The target here is the large ribosomal subunit protein uL22 from Rhabditida, and the chemical problem is its greasy surface. The patch in question is built mostly from two helices. The one near the chain's end offers F92, L93, L96, L97, L99, V100 and I101, with F102 in the loop just after it. The other carries F28, A35 and I38, but also polar or charged residues: T31, H32, Q36 and K39. A binder has to cover the oily part well and still find suitable partners for the polar groups around it.

The binder is a nanobody, a single antibody domain that grips mainly through three loops, CDR1, CDR2 and CDR3. Residues in both proteins are numbered sequentially along the chains shown, not by an antibody scheme. Everything below is computed: the structures are modelled, the rankings come from a model's score for the interface, and nothing was measured in a laboratory.

Target sequence: MGKIHYSKQPENSTKSCKARGSDLRVHFKNTHETAQAIKHMPLKRAIRFLENVKEKKEIVPFRKFNHRVGRKAQTKAWGHTQGRWPKKSAEFLLQLLRLVIF

Starting nanobody: QVQLQESGGGLVQAGGSLRLSCTVSGRISGNSAMGWFRQAAGKGREFVAAMIWEFGLAYHTDSVKGRFTISKDSAKNTMYLQMNSLKPEDTAVYYCAHLSRLAPLRRPENYDNWGQGTQVTVSS

This is the structural model for those sequences.
Amino acid sequence: MGKIHYSKQPENSTKSCKARGSDLRVHFKNTHETAQAIKHMPLKRAIRFLENVKEKKEIVPFRKFNHRVGRKAQTKAWGHTQGRWPKKSAEFLLQLLRLVIF
Amino acid sequence: QVQLQESGGGLVQAGGSLRLSCTVSGRISGNSAMGWFRQAAGKGREFVAAMIWEFGLAYHTDSVKGRFTISKDSAKNTMYLQMNSLKPEDTAVYYCAHLSRLAPLRRPENYDNWGQGTQVTVSS
């Protein structure tokens, strides 16, 4: 239960959601790109891919949120130039797949 | 709170295709899932497919894999089930359902909102 704790703000619950949304948006961009990479993979391949991303053996191409994302040789397998290895997003999606599918 | 309405069911010959639609009223949160279930006469509700909404991650039961495809149109707030190569054993009432928190997607008891269902009948 690793919820983010924020100091009480003078703003209403909408601001509280916005602050949480700001932290979620940082993880969201990486997680969005990672989810898009596995979207059409069979489940077993998606799991293996996510494990390999954590070890930098396979790369996540960054197509939508690619501002200041470096070019990497591994993205050639995707026909792309920019990518990262978002370990936290890969771990999150791996846990999600194991929890809600199995 | 969301409300769900299925459409697109009907009578079709074996080998044919149908596309079911599930129109969702209300906002679907990113931490939710949408699913398709079916119920044949005298049987319980069987998992067909589900999608984790925010990321469009989809899962299908083995008996429909390769024939059925769950998809969405976020702009129209609508989920689809494309059903190809239909077989008589696919005959059932098809339901769409909403799961407001992520939990095991294959268990109908985890879903908190259901549509009325749409009949799909596949004749030989």

In the starting model, CDR2 did most of the work. Binder I52 lay against target L96, F55 against T31 and A35, L57 against A35 and I38, and Y59 against L97 and I101. From CDR3, L102 met L96, while L105 packed against V100 and also shared a hydrogen bond with it, backbone to backbone. This was the first working design. Each edit was made to the working design of the moment, which was replaced only when a new design ranked better.

The first design carried P104W. P104 sits in CDR3, where it made only light contact with target L99 and V100. The design ranked level with the starting nanobody, so the working design stayed as it was. W104 did pack against L99 and F102, but the binder also shifted in its modelled pose. The larger aromatic surface probably gained contact locally without improving the interface as a whole.

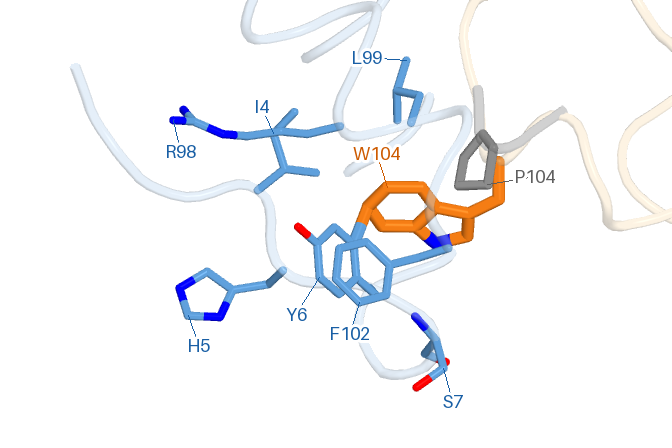
P104W in close-up, with the old side chain in gray, the new one in orange and target residues including L99 and F102 in blue. These views use one predicted model apiece and draw its polar contacts as dashes; only those that persist from model to model count as bonds in the text.

Next came R106L, also in CDR3. R106 had only a slight contact with target I101. The design ranked worse and was set aside. The model could no longer place the binder with confidence, so there are no new contacts to interpret. Swapping a charged side chain for a greasy one might have been expected to suit I101, and the contacts don't explain why it did not help.

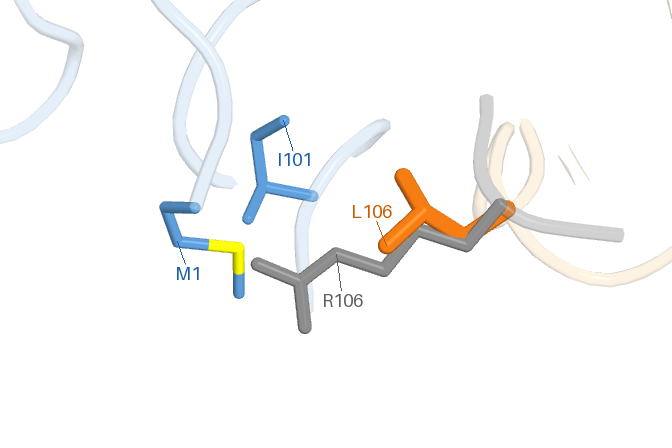
R106L in close-up, with target residues M1 and I101.

I52P changed a CDR2 residue whose side chain packed against target L96. This design ranked far worse, and the working design was kept. No reliable placement came out of the model, so the fate of the L96 contact is unknown. Proline is smaller than isoleucine and stiffens the backbone, and either property could plausibly have upset this part of the loop.

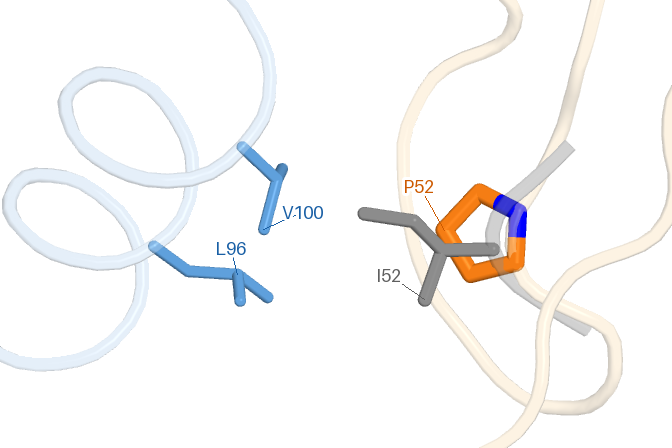
I52P in close-up, laid onto the earlier pose, with target residues L96 and V100.

The following design combined F55Y and L105V. In CDR2, F55 packed against target T31 and A35; in CDR3, L105 packed against V100 and held the backbone hydrogen bond to it. Together the edits ranked lower than the working design, which went forward unchanged. The binder's modelled position was uncertain. Tyrosine adds a polar hydroxyl and valine is smaller than leucine, so either may have weakened the predicted fit, but the pair cannot be separated.

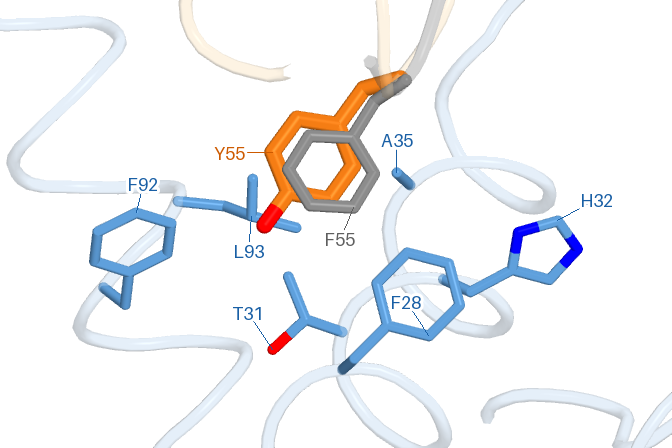
F55Y in close-up, laid onto the earlier pose, with target residues including T31, A35 and F92.

Y59R altered the far end of CDR2, where Y59 rested on target L97 and I101. It was far inferior by the score, and tyrosine stayed in place. The model gave no trustworthy pose for the variant. The likely trouble is charge: arginine carries a positive charge that L97 and I101, both purely greasy, cannot pair with.

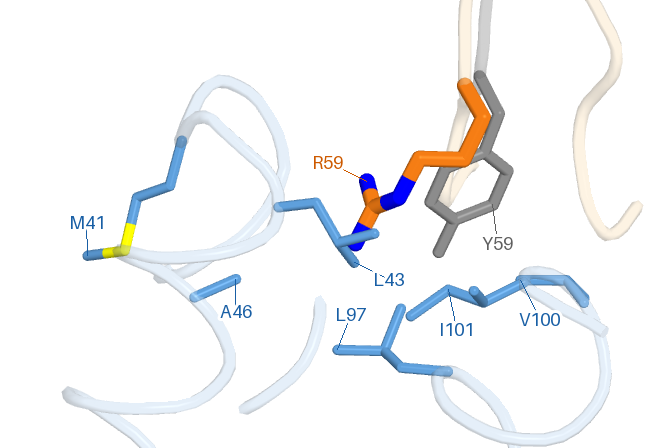
Y59R in close-up, with target residues including L97, V100 and I101.

F55K returned to the CDR2 phenylalanine that packed against target T31 and A35. It underperformed the working design by a wide margin in silico and was not kept. Again the predicted placement was too uncertain to read contacts from. Lysine replaces a flat, greasy ring with a flexible, positively charged chain, which probably suits a surface containing A35 poorly.

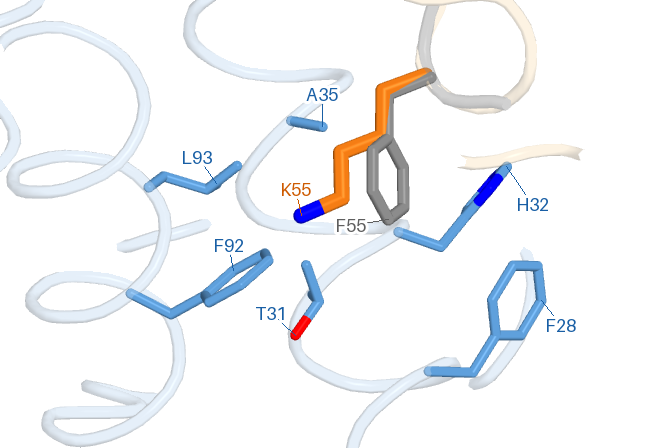
F55K in close-up, laid onto the earlier pose, with target residues including T31, A35 and F92.

Y59F went back to the residue resting on target L97 and I101, this time removing only the hydroxyl group from its ring. The design ranked better and became the new working design, so F59 was carried forward. The pose moved, leaving F59 against L97 and V100. Elsewhere in CDR2, I52 gained contact with V100, and F55 with F92. A ring with no polar group probably sits more comfortably among these greasy side chains.

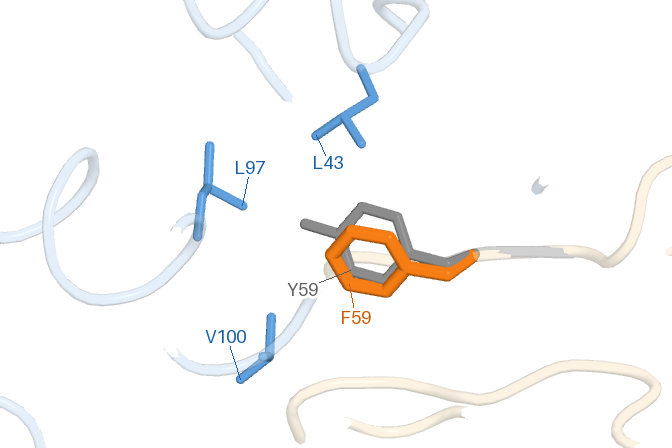
Y59F in close-up, with target residues L43, L97 and V100.

On that background, A103N changed a CDR3 alanine that touched target L99 and V100 only lightly. It ranked about the same as the working design, which therefore stayed put. Asparagine made the same light contacts as alanine had. With greasy neighbors, its added polar group seems to have found nothing useful to do.

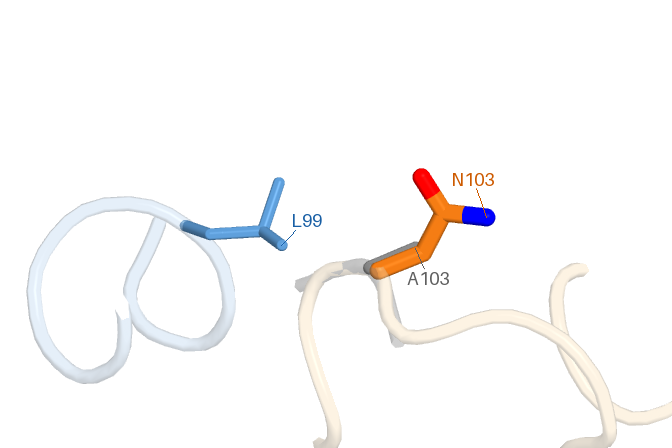
A103N in close-up, with target residue L99.

I52A trimmed the CDR2 isoleucine, which by now packed against both target L96 and V100. The result ranked far lower, and isoleucine was retained. The model lost confidence in where the binder sat. Alanine keeps the greasy character but gives up most of the bulk, which suggests that this spot needs size as well as a lack of polarity.

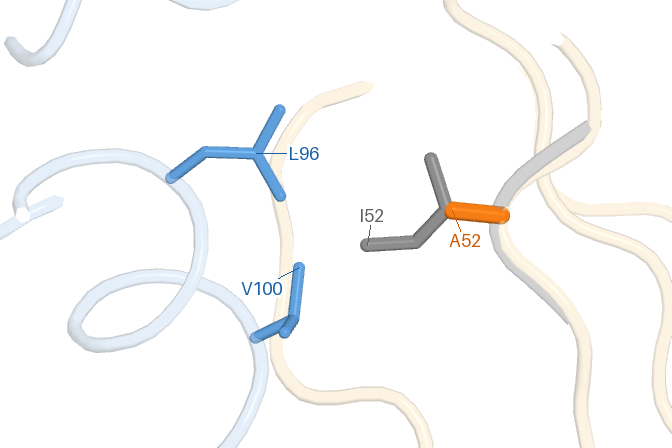
I52A in close-up, laid onto the earlier pose, with target residues L96 and V100.

L57V shortened another CDR2 side chain. In the working design, L57 packed against target I38 and K39. The variant was far worse by the score, and leucine was kept. Here a pose could be read: the binder shifted, V57 had only glancing contact with A35 and L97, F55 picked up F28, and I52 lost V100. Valine is just slightly smaller than leucine, but probably too short to fill the same space.

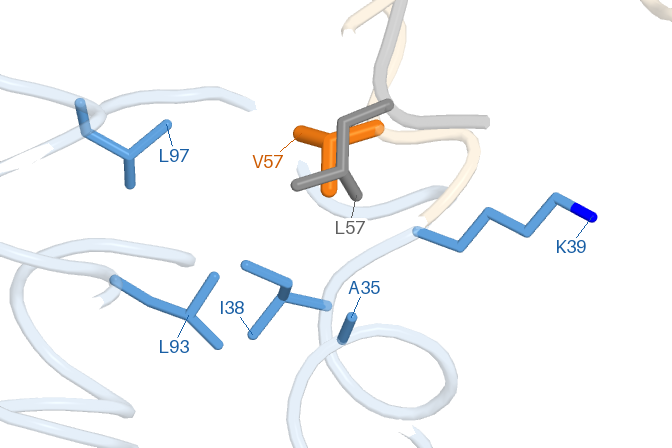
L57V in close-up, with target residues including A35, I38 and K39.

The next design joined L57R with R106I. L57 packed against target I38 and K39, while R106 in CDR3 now lay against M1. The pair ranked far worse, and neither edit was adopted. The pose shifted, the side chain of R57 formed hydrogen bonds to the backbone of I38 and M41, and I106 had no steady partner on the target. New hydrogen bonds evidently did not make up for what was lost, perhaps because a positive charge had replaced a greasy side chain close to K39, though the effects of the two edits cannot be divided.

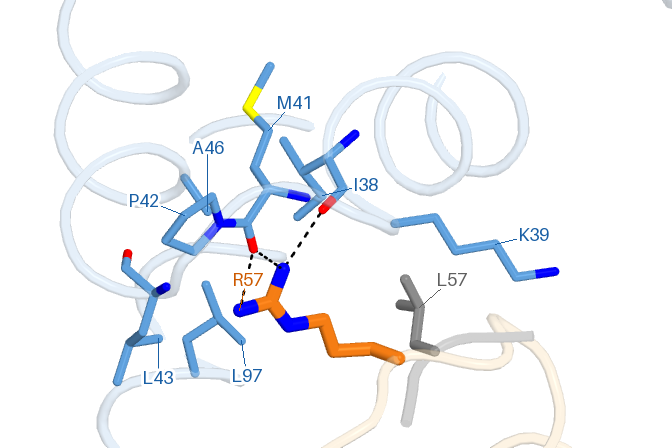
L57R in close-up, with target residues including I38, K39 and M41.

R101S and R106L were then made together, both in CDR3. R101 had no lasting contact with the target, and R106 packed against M1. The design ranked worse, leaving the working design in place. After a shift in pose, S101 still had no steady partner, L106 packed against I4, and F59 lost its contact with V100. Two positive charges were removed at once, and the contacts alone don't show which change mattered.

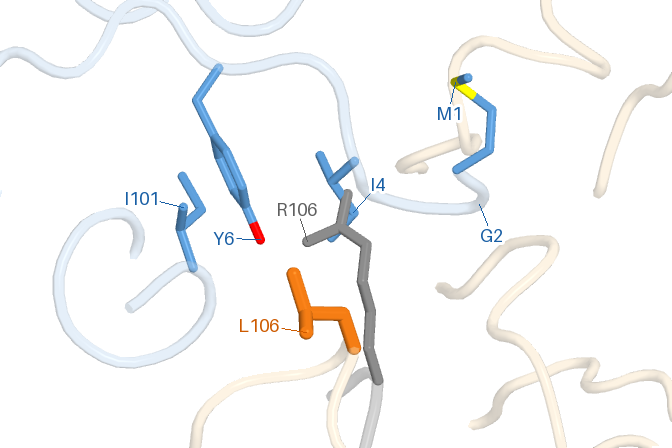
R106L in close-up, from the design that also carried R101S, with target residues including M1, I4 and I101.

L57H put a histidine where L57 packed against target I38 and K39. This was another design far inferior to the working one in silico, so L57 remained. The binder could not be placed with confidence. Histidine's ring is more polar than leucine's side chain, which probably makes it a poor partner for I38.

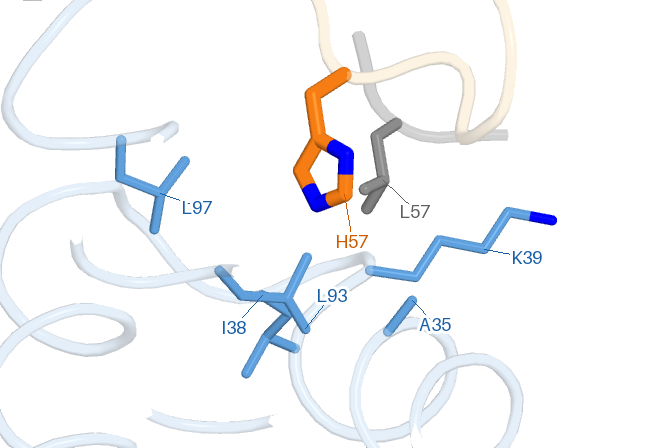
L57H in close-up, with target residues including A35, I38 and K39.

N31L and G56E came as a pair. N31, in CDR1, had no steady contact with the target, and G56, in CDR2, met K39 only lightly. The design outperformed the working design in silico, and both edits were carried forward. The pose shifted: L31 now packed against F92, E56 formed a salt bridge with K39, F59 gained I101, and I52 lost V100. Both new contacts make chemical sense, greasy with greasy and negative with positive, but the two edits were never tested apart, so the gain belongs to the pair.

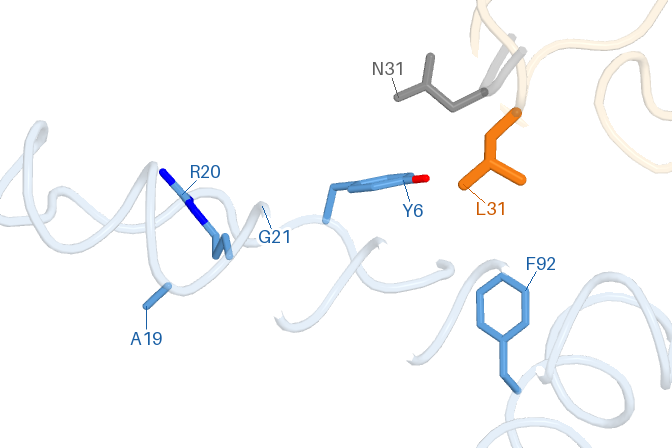
N31L in close-up, with target residues including Y6, R20 and F92.

L31V and A103R followed, again as a pair. L31 packed against target F92, and A103 lightly touched L99 and V100. The design ranked lower, so the working design kept both L31 and A103. V31 now packed against L24 instead of F92, R103 made the same light contacts as alanine, and I52 regained V100. The shorter valine may have cost the F92 contact, but the added arginine charge could equally have contributed to the lower rank.

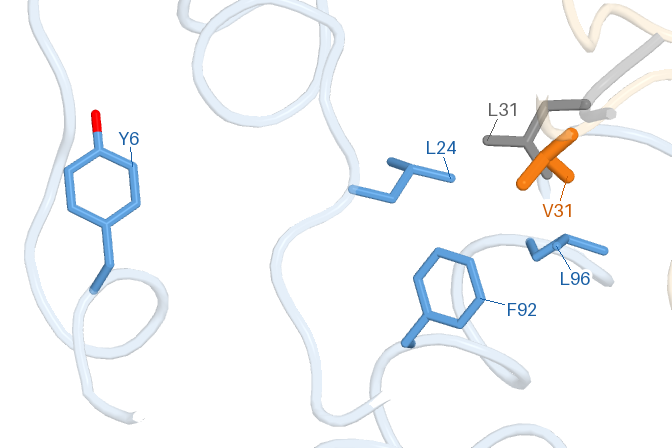
L31V in close-up, with target residues including L24, F92 and L96.

P104K revisited the CDR3 proline, which in the working design packed against target F102. The design ranked better and replaced the working design. With a shift in pose, K104 still packed against F102, and its side chain added a hydrogen bond to that residue's backbone. L57 also gained contact with K39, while F59 lost V100. Lysine probably suits the spot because its long chain can lie against a greasy ring while its charged end reaches a polar backbone group.

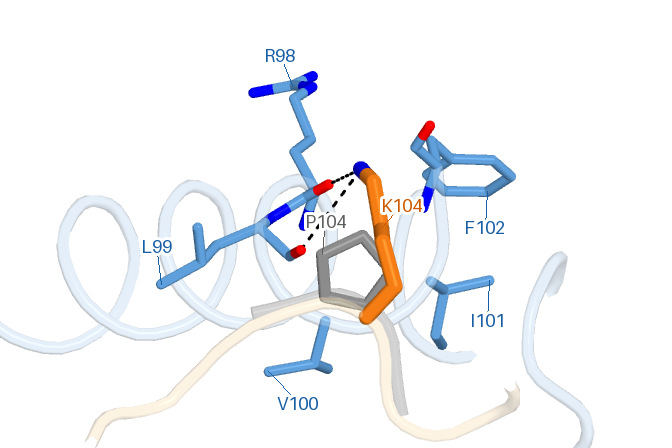
P104K in close-up, with target residues including L99, V100 and F102.

That was the last design, and the best overall. It carries Y59F, N31L, G56E and P104K, and it ranked far better than the starting nanobody, with a confidently predicted interface.

Final nanobody: QVQLQESGGGLVQAGGSLRLSCTVSGRISGLSAMGWFRQAAGKGREFVAAMIWEFELAFHTDSVKGRFTISKDSAKNTMYLQMNSLKPEDTAVYYCAHLSRLAKLRRPENYDNWGQGTQVTVSS

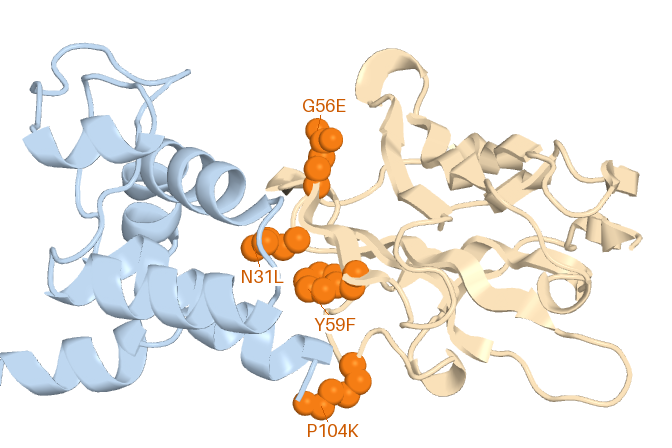
The whole final complex, with the target in pale blue, the binder in pale orange and the side chains that differ from the start as orange spheres.

What the predictions favor on this target is a greasy CDR2 core of closely fitted side chains. Position 52 needs a bulky aliphatic such as isoleucine against L96; alanine and proline both ranked far worse. Position 57 needs leucine itself, packed against A35, I38 and K39: valine and histidine failed badly alone, as did arginine alongside another edit. Position 59 favors phenylalanine against L97 and I101, ahead of tyrosine and far ahead of arginine. Position 55 should keep its phenylalanine, which packs against T31, H32 and A35 while its backbone bonds to Q36. Lysine there ranked far worse; tyrosine is less certain, having been tried only with L105V.

Around that core, the predictions favor chemistry matched to each neighbor. Leucine at 31 against F92 and glutamate at 56 paired with K39 helped as a pair, and their separate shares are unknown. At 104, lysine can both cover F102 and bond to its backbone, whereas tryptophan brought no gain. In CDR3, L102 and L105 hold L96 and V100; L102 was never changed, and L105 only in combination. R106 is best left alone, since every design that replaced it with a greasy residue ranked worse, though only one did so without a second edit. Above all, avoid placing positive charge in the CDR2 core, or trimming its side chains.